# Mutating a minibinder against cytochrome c

The target is cytochrome c from Pigmentiphaga, possibly a single domain of it.

Target sequence: MMFKPLIALFALAIPYAAQAQESGASLYQKNCLACHQAKGQGIPGAFPALAGSAFVAGDRTELLATILKGRGGMPAFAGSMNDEQIAAVATYLRDDWNGKAGPVQSAQVAAVRKGGNAVQYSQSQARPNN

Starting binder: ENKYVKKLANSFKKMAEYRGYNPKVDYLLYKKDGKYYLIIFLYIDGKVYYYVFEAEELPFLTLIEEKEQ

Here is the predicted structure of the unmutated complex.
């Protein structure tokens, strides 16, 4: 007597390695909110606003250098946040509170961390001449 | 345990120094009804500025009051 193979339909829950990618909003709450407050309004006379800020909406290199190195009473984040985390926070500040000023990429953070510039090409421009 | 409070207090002091003042800083932290309350006292040129924060958990300090004396 030959045994027939039984096809068992195993409804197997595939184990998900749920990787919690921290959002820019969550990183802001943990690292920035106490000084710059829940809506980025800052504390007048103590800590500047990040909402409606021409500095935040402006040059990515200057924004990223400030986050990485600190300024005055703002601590440096180069040692406590990686490039992806800093990019997420910077994007959150620019998009949610500054008229969608444009995202920050982790490669731009990496460049500024090494003392370079945050370079981005506009889609409306022809390829640049080197 | 007060590392977040000390960092915030130091940031107030350092920002005032950055602006050219010679500040002193002190703070009071207490818990009431399951919430943390933090008062930062900032002393500049004989005046006292104070800032009251509230949080359910310490890194999430939200300013609820500020006053000059």
């Amino acid at each position: 007597m030959m045994f027939k193979p039984l096809i068992a339909l195993f409804a197997l829950a595939i184990p998900y390695a749920a990787q919690a990618q921290e959002s820019g909003a969550s990183l802001y709450q943990k690292n920035c909110l106490a000084c710059h407050q829940a809506k980025g309004q800052g504390i007048p006379g103590a800590f500047p606003a990040l909402a409606g800020s021409a500095f935040v909406a402006g040059d990515r290199t200057e924004l990223l250098a400030t986050i990485l190195k600190g300024r005055g009473g703002m601590p440096a984040f180069a040692g406590s946040m990686n490039d992806e985390q800093i990019a997420a926070v910077a994007t959150y500040l620019r998009d949610d509170w500054n008229g969608k000023a444009g995202p920050v990429q982790s490669a731009q953070v990496a460049a500024v961390r090494k003392g370079g510039n945050a370079v981005q090409y506009s889609q409306s421009q022809a390829r640049p001449n080197n | 345990e007060n590392k977040y409070v000390k960092k915030l207090a130091n940031s107030f002091k350092k920002m005032a120094e950055y602006r050219g003042y010679n500040p002193k800083v002190d703070y009071l932290l207490y818990k009431k009804d399951g919430k943390y309350y933090l008062i930062i006292f900032l002393y500049i040129d004989g005046k006292v500025y104070y800032y009251v924060f509230e949080a359910e958990e310490l890194p999430f300090l939200t300013l609820i009051e500020e006053k000059e004396q």

All structures and binding outcomes here are computed predictions, and none comes from an experiment.

## 1. Phe12→Met/Lys14→Asn/Leu61→Met/Leu63→Met

In the binder's first helix, Phe12 rests against target Ala46 and Phe47, while Lys14 grazes target Gly72 and Gly73. Binder Leu61 (loop) and Leu63 (fourth strand) hydrogen-bond through their backbones to target Gln37, and Leu63 also meets target Ile43.

Judged against the start, this mutant's predicted hold is far looser. No reliable binding arrangement emerges, so no single mutation can be blamed. The starting sequence remains the working design.

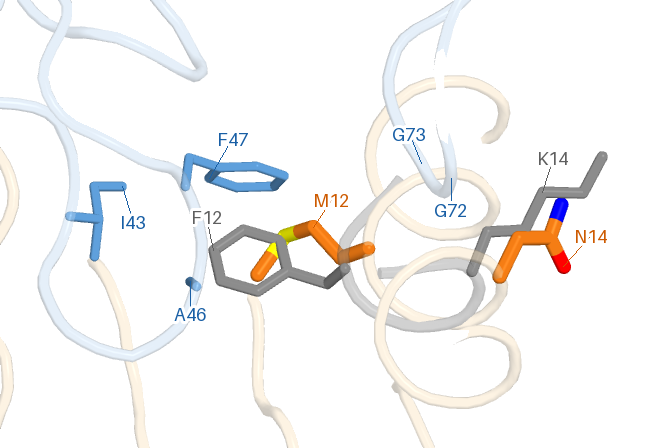
Phe12→Met/Lys14→Asn overlaid on the earlier pose near target Ala46, Phe47, Gly72 and Gly73, with old side chains gray, new ones orange and target residues blue. Only one of the repeated predictions is pictured each time, with dashes for its possible hydrogen bonds; a bond that most other predictions lack is treated as absent in the text.

## 2. Lys14→Tyr/Phe53→Trp

Lys14 only skims the target glycines, whereas Phe53, on the third strand, sits against target Ile43. Introducing these mutations sharply lowers predicted affinity, and the binder has no dependable placement. The larger tryptophan ring may crowd Ile43, although the tyrosine could also be responsible.

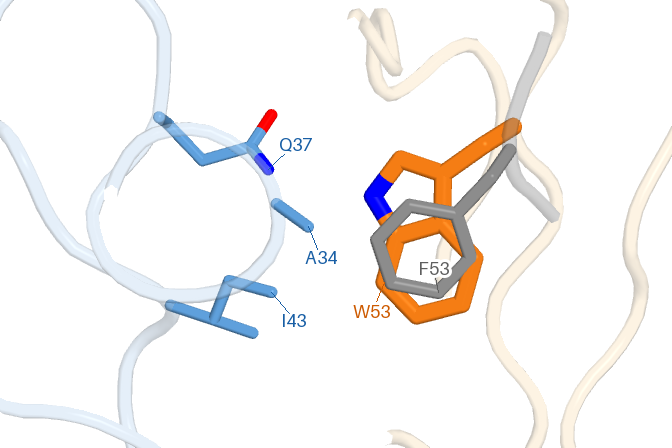
Phe53→Trp overlaid on the earlier pose, with target Ala34, Gln37 and Ile43.

## 3. Leu61→Met

Loop residue Leu61 bonds to target Gln37 through its backbone. Methionine here is a predicted loss for binding, leaving the complex poorly defined. It offers the same backbone groups, so leucine's side chain may matter by holding the loop in position.

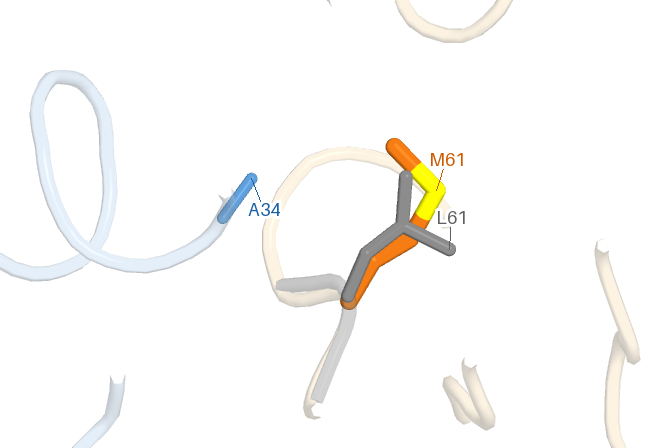
Leu61→Met beside target Ala34.

## 4. Leu61→Val

The same backbone partner of target Gln37 now becomes a shorter, beta-branched residue. This sequence is expected to bind more loosely, again without a trustworthy pose. Both replacements are hydrophobic, which suggests that leucine's particular shape matters.

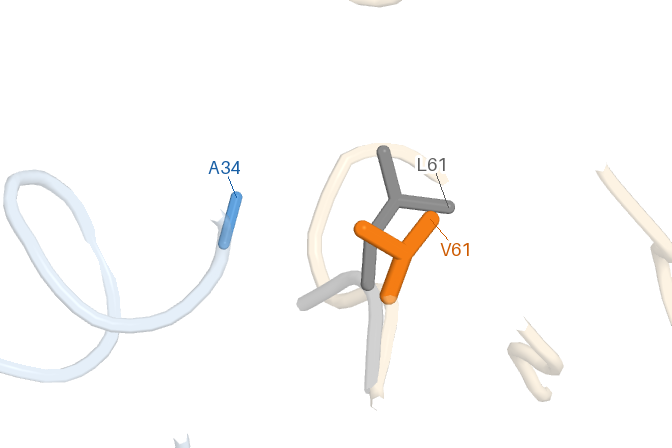
Leu61→Val beside target Ala34.

## 5. Met15→Gln/Tyr18→Asn/Phe60→Gln/Thr62→Ile

On the helix, Met15 contacts target Phe47 and Gly73, and Tyr18 covers target Gly72. Loop residue Phe60 leans on target Gln29 and Lys30, while strand residue Thr62 brushes target Leu33 and Gln37.

Predicted affinity after these mutations is greatly reduced, and the binder's position is uncertain. Trading large packing side chains for polar amides plausibly removes too much nonpolar surface.

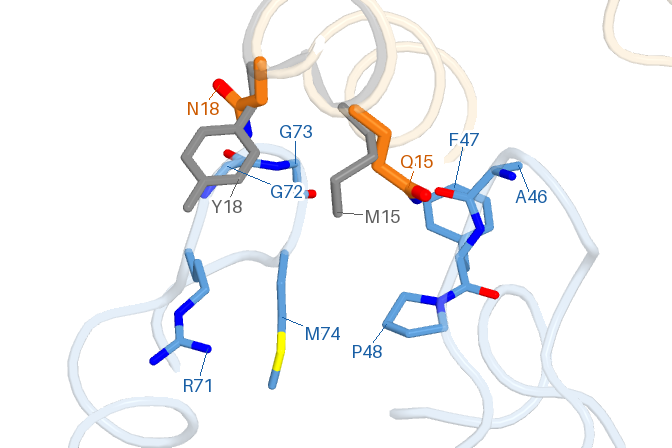
Met15→Gln/Tyr18→Asn overlaid on the earlier pose near target Phe47, Arg71, Gly72 and Gly73.

## 6. Met15→Glu

Met15, lying against target Phe47 and Gly73, now changes alone. Applied to the working design, glutamate favors binding in the prediction and is carried forward.

Glu15 keeps the Phe47 contact and hydrogen-bonds to the Gly73 backbone, and binder Ser11 now also nestles against Gly73. Glutamate probably suits this spot because its methylene groups can still pack while its carboxylate accepts a bond from an exposed backbone NH.

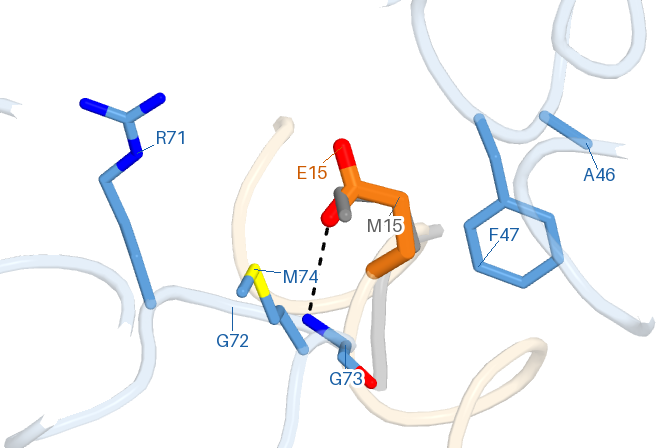
Met15→Glu with target Ala46, Phe47 and Arg71 through Met74.

## 7. Leu63→Tyr

Leu63 contacts target Ile43 and makes a backbone hydrogen bond to target Gln37. Compared with the working design, the tyrosine mutant's modelled hold is much looser. No credible pose is available to explain why, though the bigger ring may fit poorly among its present neighbours.

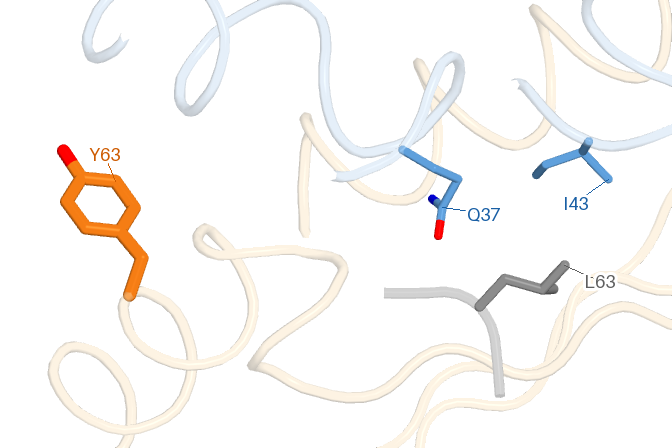
Leu63→Tyr overlaid on the earlier pose, with target Gln37 and Ile43.

## 8. Lys7→Arg/Glu57→Asp/Phe60→Pro/Glu66→Phe

Helix residue Lys7 and loop residue Glu57 have no lasting target contact. Phe60 lies against target Gln29 and Lys30, and Glu66, on the fourth strand, grazes target Ile43 and Pro44. Introducing this set greatly lowers computed affinity.

The new contacts are all faint: Arg7 with target Pro75 and Phe77, Pro60 with target Gln29 and Leu33, and Phe66 with target Pro44. Asp57 stays unengaged. One plausible cause is that proline gives up the ring's packing and constrains the loop.

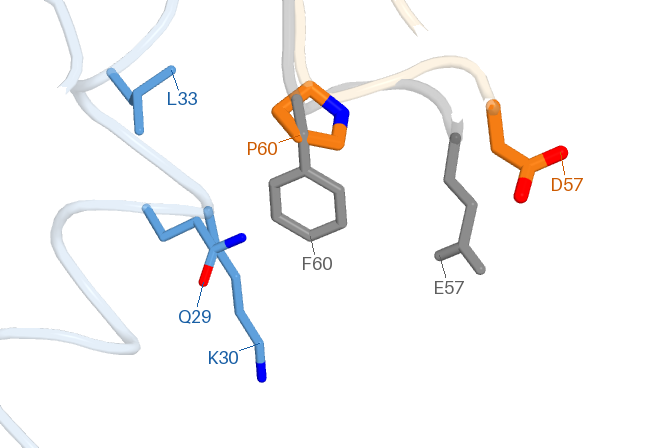
Phe60→Pro/Glu57→Asp with target Gln29, Lys30 and Leu33.

## 9. Ser11→Gly/Pro59→Ser

Helix residue Ser11 touches target Phe47 and Gly73 and bonds to the Gly73 backbone. Pro59, in the loop, brushes target Lys30 and Ala34. The pair is a predicted gain for binding, and both mutations join the working design.

Ser59 hydrogen-bonds to target Gln29, while Gly11 only skims serine's former partners. Binder Tyr4 now meets target Lys30, binder Lys7 bonds to the backbone of target Asn31, and binder Leu8 reaches target Cys35. In exchange, Glu15 loses target Phe47 and Phe60 loses target Lys30. Glycine may let the helix settle differently while serine frees the loop, but their contributions cannot be separated.

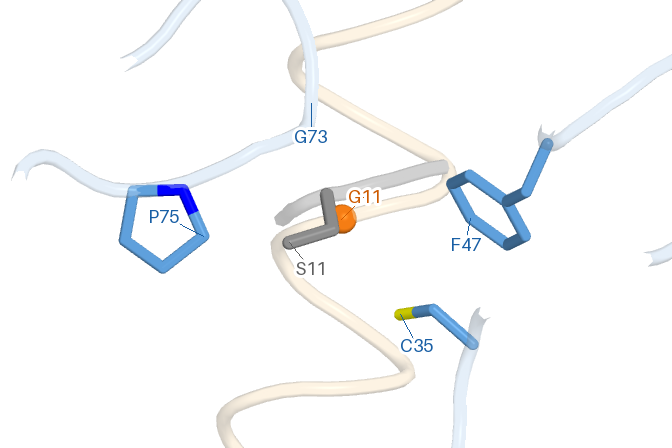
Ser11→Gly with target Cys35, Phe47, Gly73 and Pro75.

## 10. Lys7→Thr/Leu8→Met/Gly11→Ala/Glu15→Met

Lys7 and Glu15 bond to the target backbone at Asn31 and Gly73, respectively. Leu8 sits on target Ala34 and Cys35, and Gly11 lightly meets target Phe47 and Gly73.

This sequence is predicted to bind far more loosely, with no settled arrangement. Threonine is probably too short to replace lysine's bond, and methionine lacks glutamate's carboxylate, so the helix may lose anchors at both ends of this stretch.

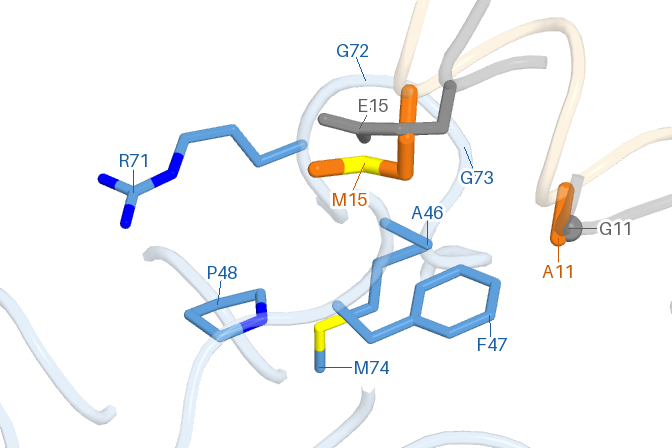
Glu15→Met/Gly11→Ala near target Ala46, Phe47, Gly72 and Gly73.

## 11. Leu8→Phe/Gly11→Val

Both helix positions grow: Leu8 against target Ala34 and Cys35, and Gly11 beside target Phe47 and Gly73. Expected affinity is sharply reduced. The geometry is unresolved, but added bulk could prop the helix away from the target.

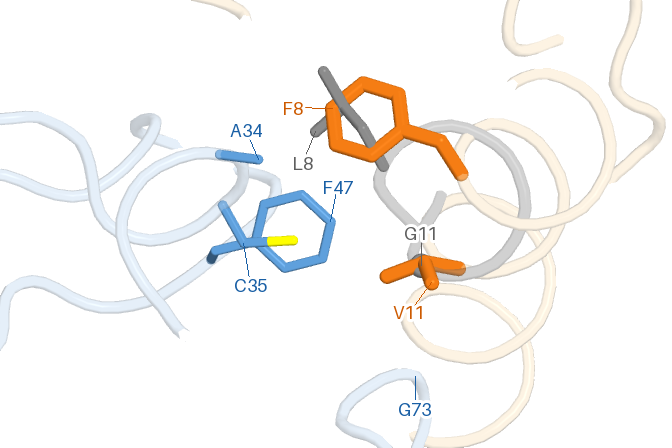
Leu8→Phe/Gly11→Val with target Ala34, Cys35, Phe47 and Gly73.

## 12. Leu8→Ala/Gly11→Ala/Lys14→Leu/Phe53→Lys

The same helix positions change along with Lys14, near target Gly72 and Gly73, and Phe53, which covers target Ile43. Applied to the working design, the set strongly disfavors predicted binding and yields no clear complex. Shortening Leu8 and putting a charge beside Ile43 could weaken hydrophobic packing on both the helix and the sheet.

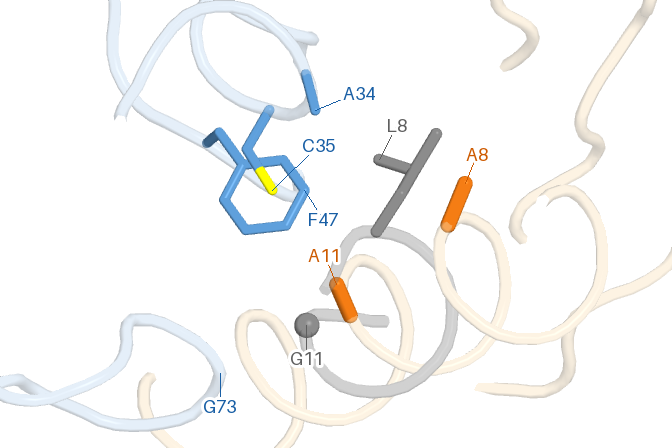
Leu8→Ala/Gly11→Ala with target Ala34, Cys35, Phe47 and Gly73.

## 13. Lys14→Met/Ser59→Arg

Lys14 grazes target Gly72 and Gly73, and Ser59 bonds to target Gln29. Against the working design, this mutant's computed hold is far looser.

Met14 stays as marginal as lysine, while Arg59 merely brushes target Gln29 and Lys30. Binder Tyr4, Lys7 and Phe60 lose their respective contacts with target Lys30, Asn31 and Leu33. The losses cluster on one target helix, hinting that a long, positive side chain fits poorly near Lys30.

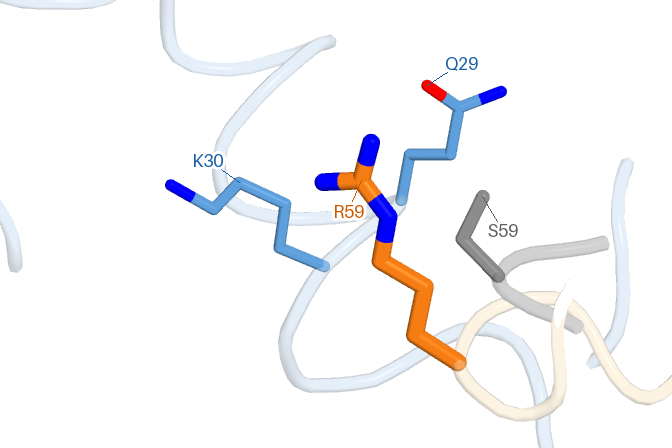
Ser59→Arg with target Gln29 and Lys30.

## 14. Lys14→Gly/Glu15→Asp

Lys14 lies at the edge of the target's glycine pair, where Glu15 bonds to the Gly73 backbone. Introducing these shorter residues lowers predicted affinity.

Asp15 rests against target Ala46 and does not make that bond. Hydrogen bonds from binder Lys7, Arg19 and Leu61 to target Asn31, Ala46 and Gln37, respectively, also disappear. Aspartate may lack the reach, and another glycine may loosen the helix.

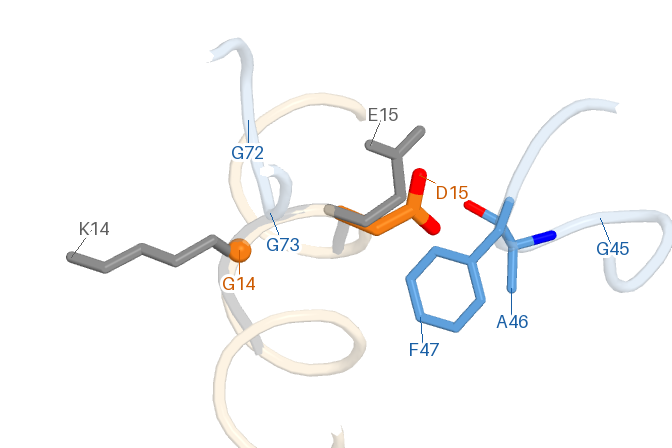
Glu15→Asp/Lys14→Gly near target Ala46, Phe47 and Gly73, with the old binder overlaid on the new pose.

## 15. Lys35→Tyr

Binder Lys35, on the second strand, makes no persistent contact with the target. Tyrosine here is a predicted loss for binding.

Tyr35 is equally unengaged, yet the interface shifts. Binder Leu58 and Phe60 gain backbone bonds to target Gln37, and Phe60 moves from target Gln29 to Ile43. Binder Lys7 and Ser59 lose their bonds to target Asn31 and Gln29. The effect looks indirect, and the contacts do not reveal how it arises.

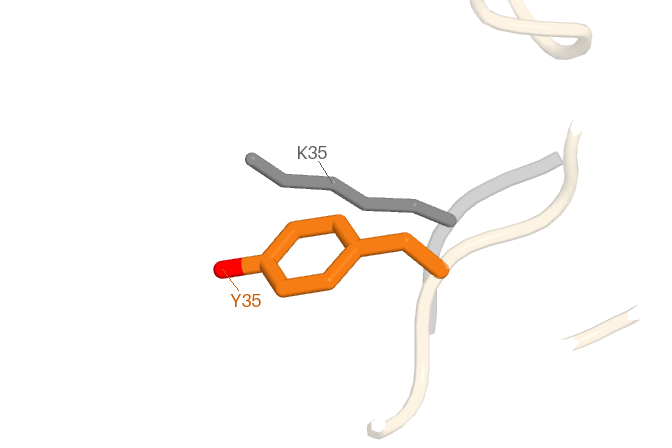
Lys35→Tyr, with the old binder overlaid on the new pose and no target residue near enough to draw.

## 16. Glu15→Gln/Tyr51→Glu

Glu15 bonds to target Gly73, and Tyr51, on the third strand, lies against target Ile43. The sequence with both mutations is modelled as binding much more loosely.

The binder adopts a different pose. Gln15 contacts target Lys30, Asn31 and Ala34 and bonds to the backbone of Cys32, Leu33 and Ala34, while Glu51 finds no steady partner. Losing the ring over Ile43 may help dislodge the binder, and the new hydrogen bonds apparently do not compensate.

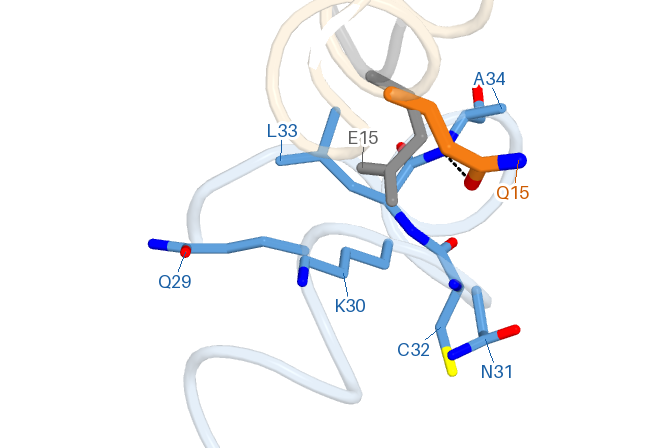
Glu15→Gln with target Gln29 through Ala34, the old binder overlaid on the new pose.

## 17. Phe12→Tyr/Tyr51→Lys

Phe12 covers target Ala46 and Phe47, and Tyr51 covers target Ile43. Computed affinity after these mutations is greatly reduced, and no reliable pose remains. Either a hydroxyl or a charge could be costly to bury against these nonpolar side chains.

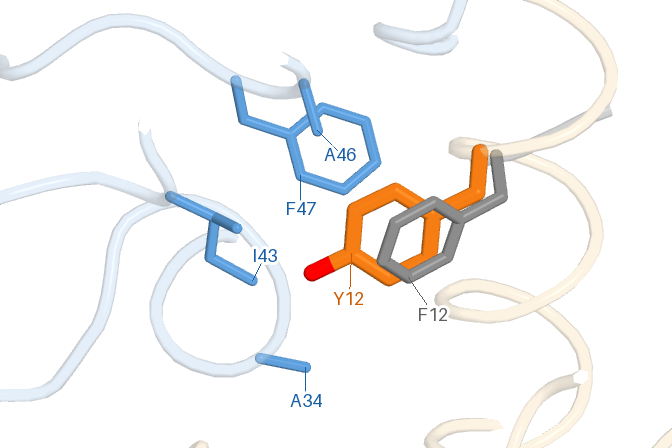
Phe12→Tyr overlaid on the earlier pose, with target Ala34, Ile43, Ala46 and Phe47.

## 18. Lys7→Arg/Phe60→Met/Leu63→Tyr/Glu66→Tyr

Lys7 bonds to the backbone of target Asn31, and Phe60 rests on target Gln29 and Leu33. Leu63 engages target Gln37 and Ile43, while Glu66 skims target Ile43 and Pro44. Applied to the working design, this set favors predicted binding and is kept.

Arg7 retains the backbone bond and also bonds to the Asn31 side chain, a plausible benefit of its branched guanidinium group. Met60 and Tyr63 preserve their predecessors' contacts, and Tyr66 has no steady partner. Leu63→Tyr alone is strongly unfavorable in mutant 7, and Arg7 appears in unfavorable mutant 8, so their effects may depend on the surrounding sequence. No single mutation earns the credit.

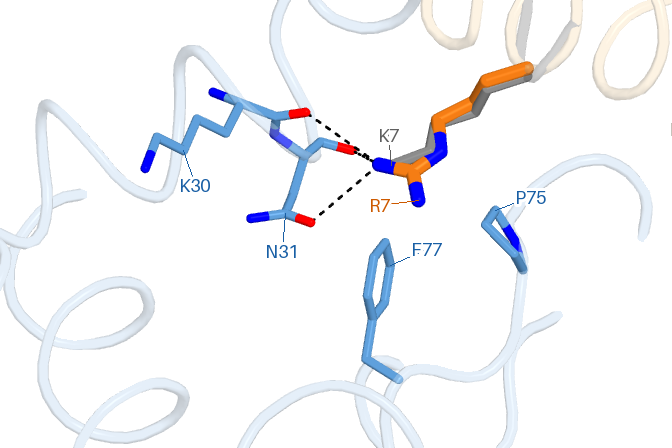
Lys7→Arg with target Lys30, Asn31, Pro75 and Phe77.

## 19. Leu8→Tyr/Lys14→Phe/Arg19→Phe/Tyr51→Arg

Leu8 contacts target Ala34 and Cys35, Lys14 brushes the target glycines, and Tyr51 meets target Ile43. Helix residue Arg19 bonds to the backbone of target Gly45 and Ala46.

Judged against the working design, this mutant's predicted hold is far looser, with no convincing placement. Phenylalanine cannot reproduce arginine's hydrogen bonds, and bulk at position 8 or charge at 51 may add to the cost.

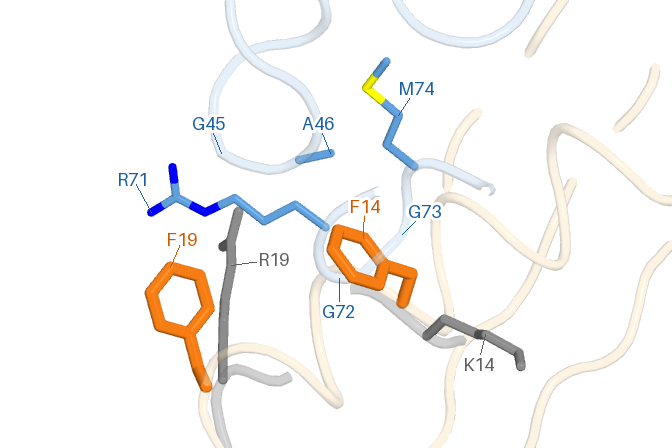
Arg19→Phe/Lys14→Phe overlaid on the earlier pose near target Gly45, Ala46, Gly72 and Gly73.

## What this target wants from a binder

The best design overall is mutant 18, predicted to bind far better than the start. It carries Lys7→Arg/Ser11→Gly/Met15→Glu/Pro59→Ser/Phe60→Met/Leu63→Tyr/Glu66→Tyr.

Final binder: ENKYVKRLANGFKKEAEYRGYNPKVDYLLYKKDGKYYLIIFLYIDGKVYYYVFEAEELSMLTYIEYKEQ

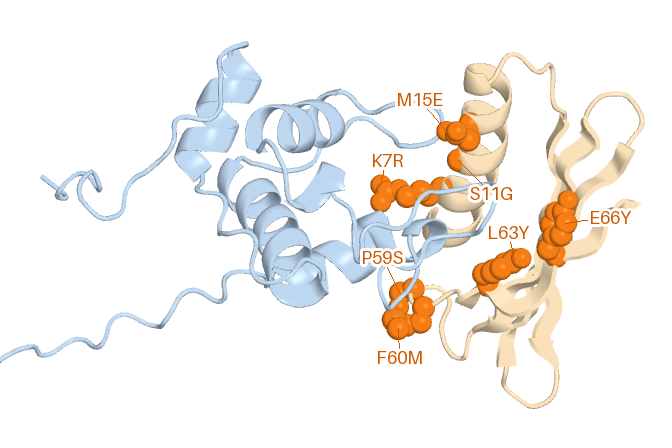
The final complex, with the target pale blue, the binder pale orange and side chains that differ from the start as orange spheres.

On the binder helix, the predictions favor long polar side chains that reach the target backbone: Arg7 to Asn31, Glu15 to Gly73, and Arg19 to Gly45 and Ala46. Only glutamate's benefit is shown by a lone mutation. Between them, the favored pattern is a tiny Gly11, aliphatic Leu8 on target Ala34 and Cys35, and aromatic Phe12 on target Ala46 and Phe47. At the edges, Tyr4 meets target Lys30, and Tyr18 lies on target Arg71 and Gly72, hydrogen-bonding to the arginine.

On the binder sheet, the predictions favor aromatic Tyr51, Phe53 and Tyr63 around target Ile43, with the backbones of Leu61 and Tyr63 bonding to target Gln37. In the loop, they favor small, polar Ser59 at target Gln29 and hydrophobic Met60 against target Gln29 and Leu33.

The predictions argue against methionine or valine at binder position 61 and tyrosine at 35. With less certainty, because these come in combinations, they also discourage charge at 51 or 53, resizing Leu8, enlarging Gly11, shortening Glu15, and placing arginine at 59 or proline at 60. Tyr63 is favored only alongside the other mutations, so it needs rechecking in any new background.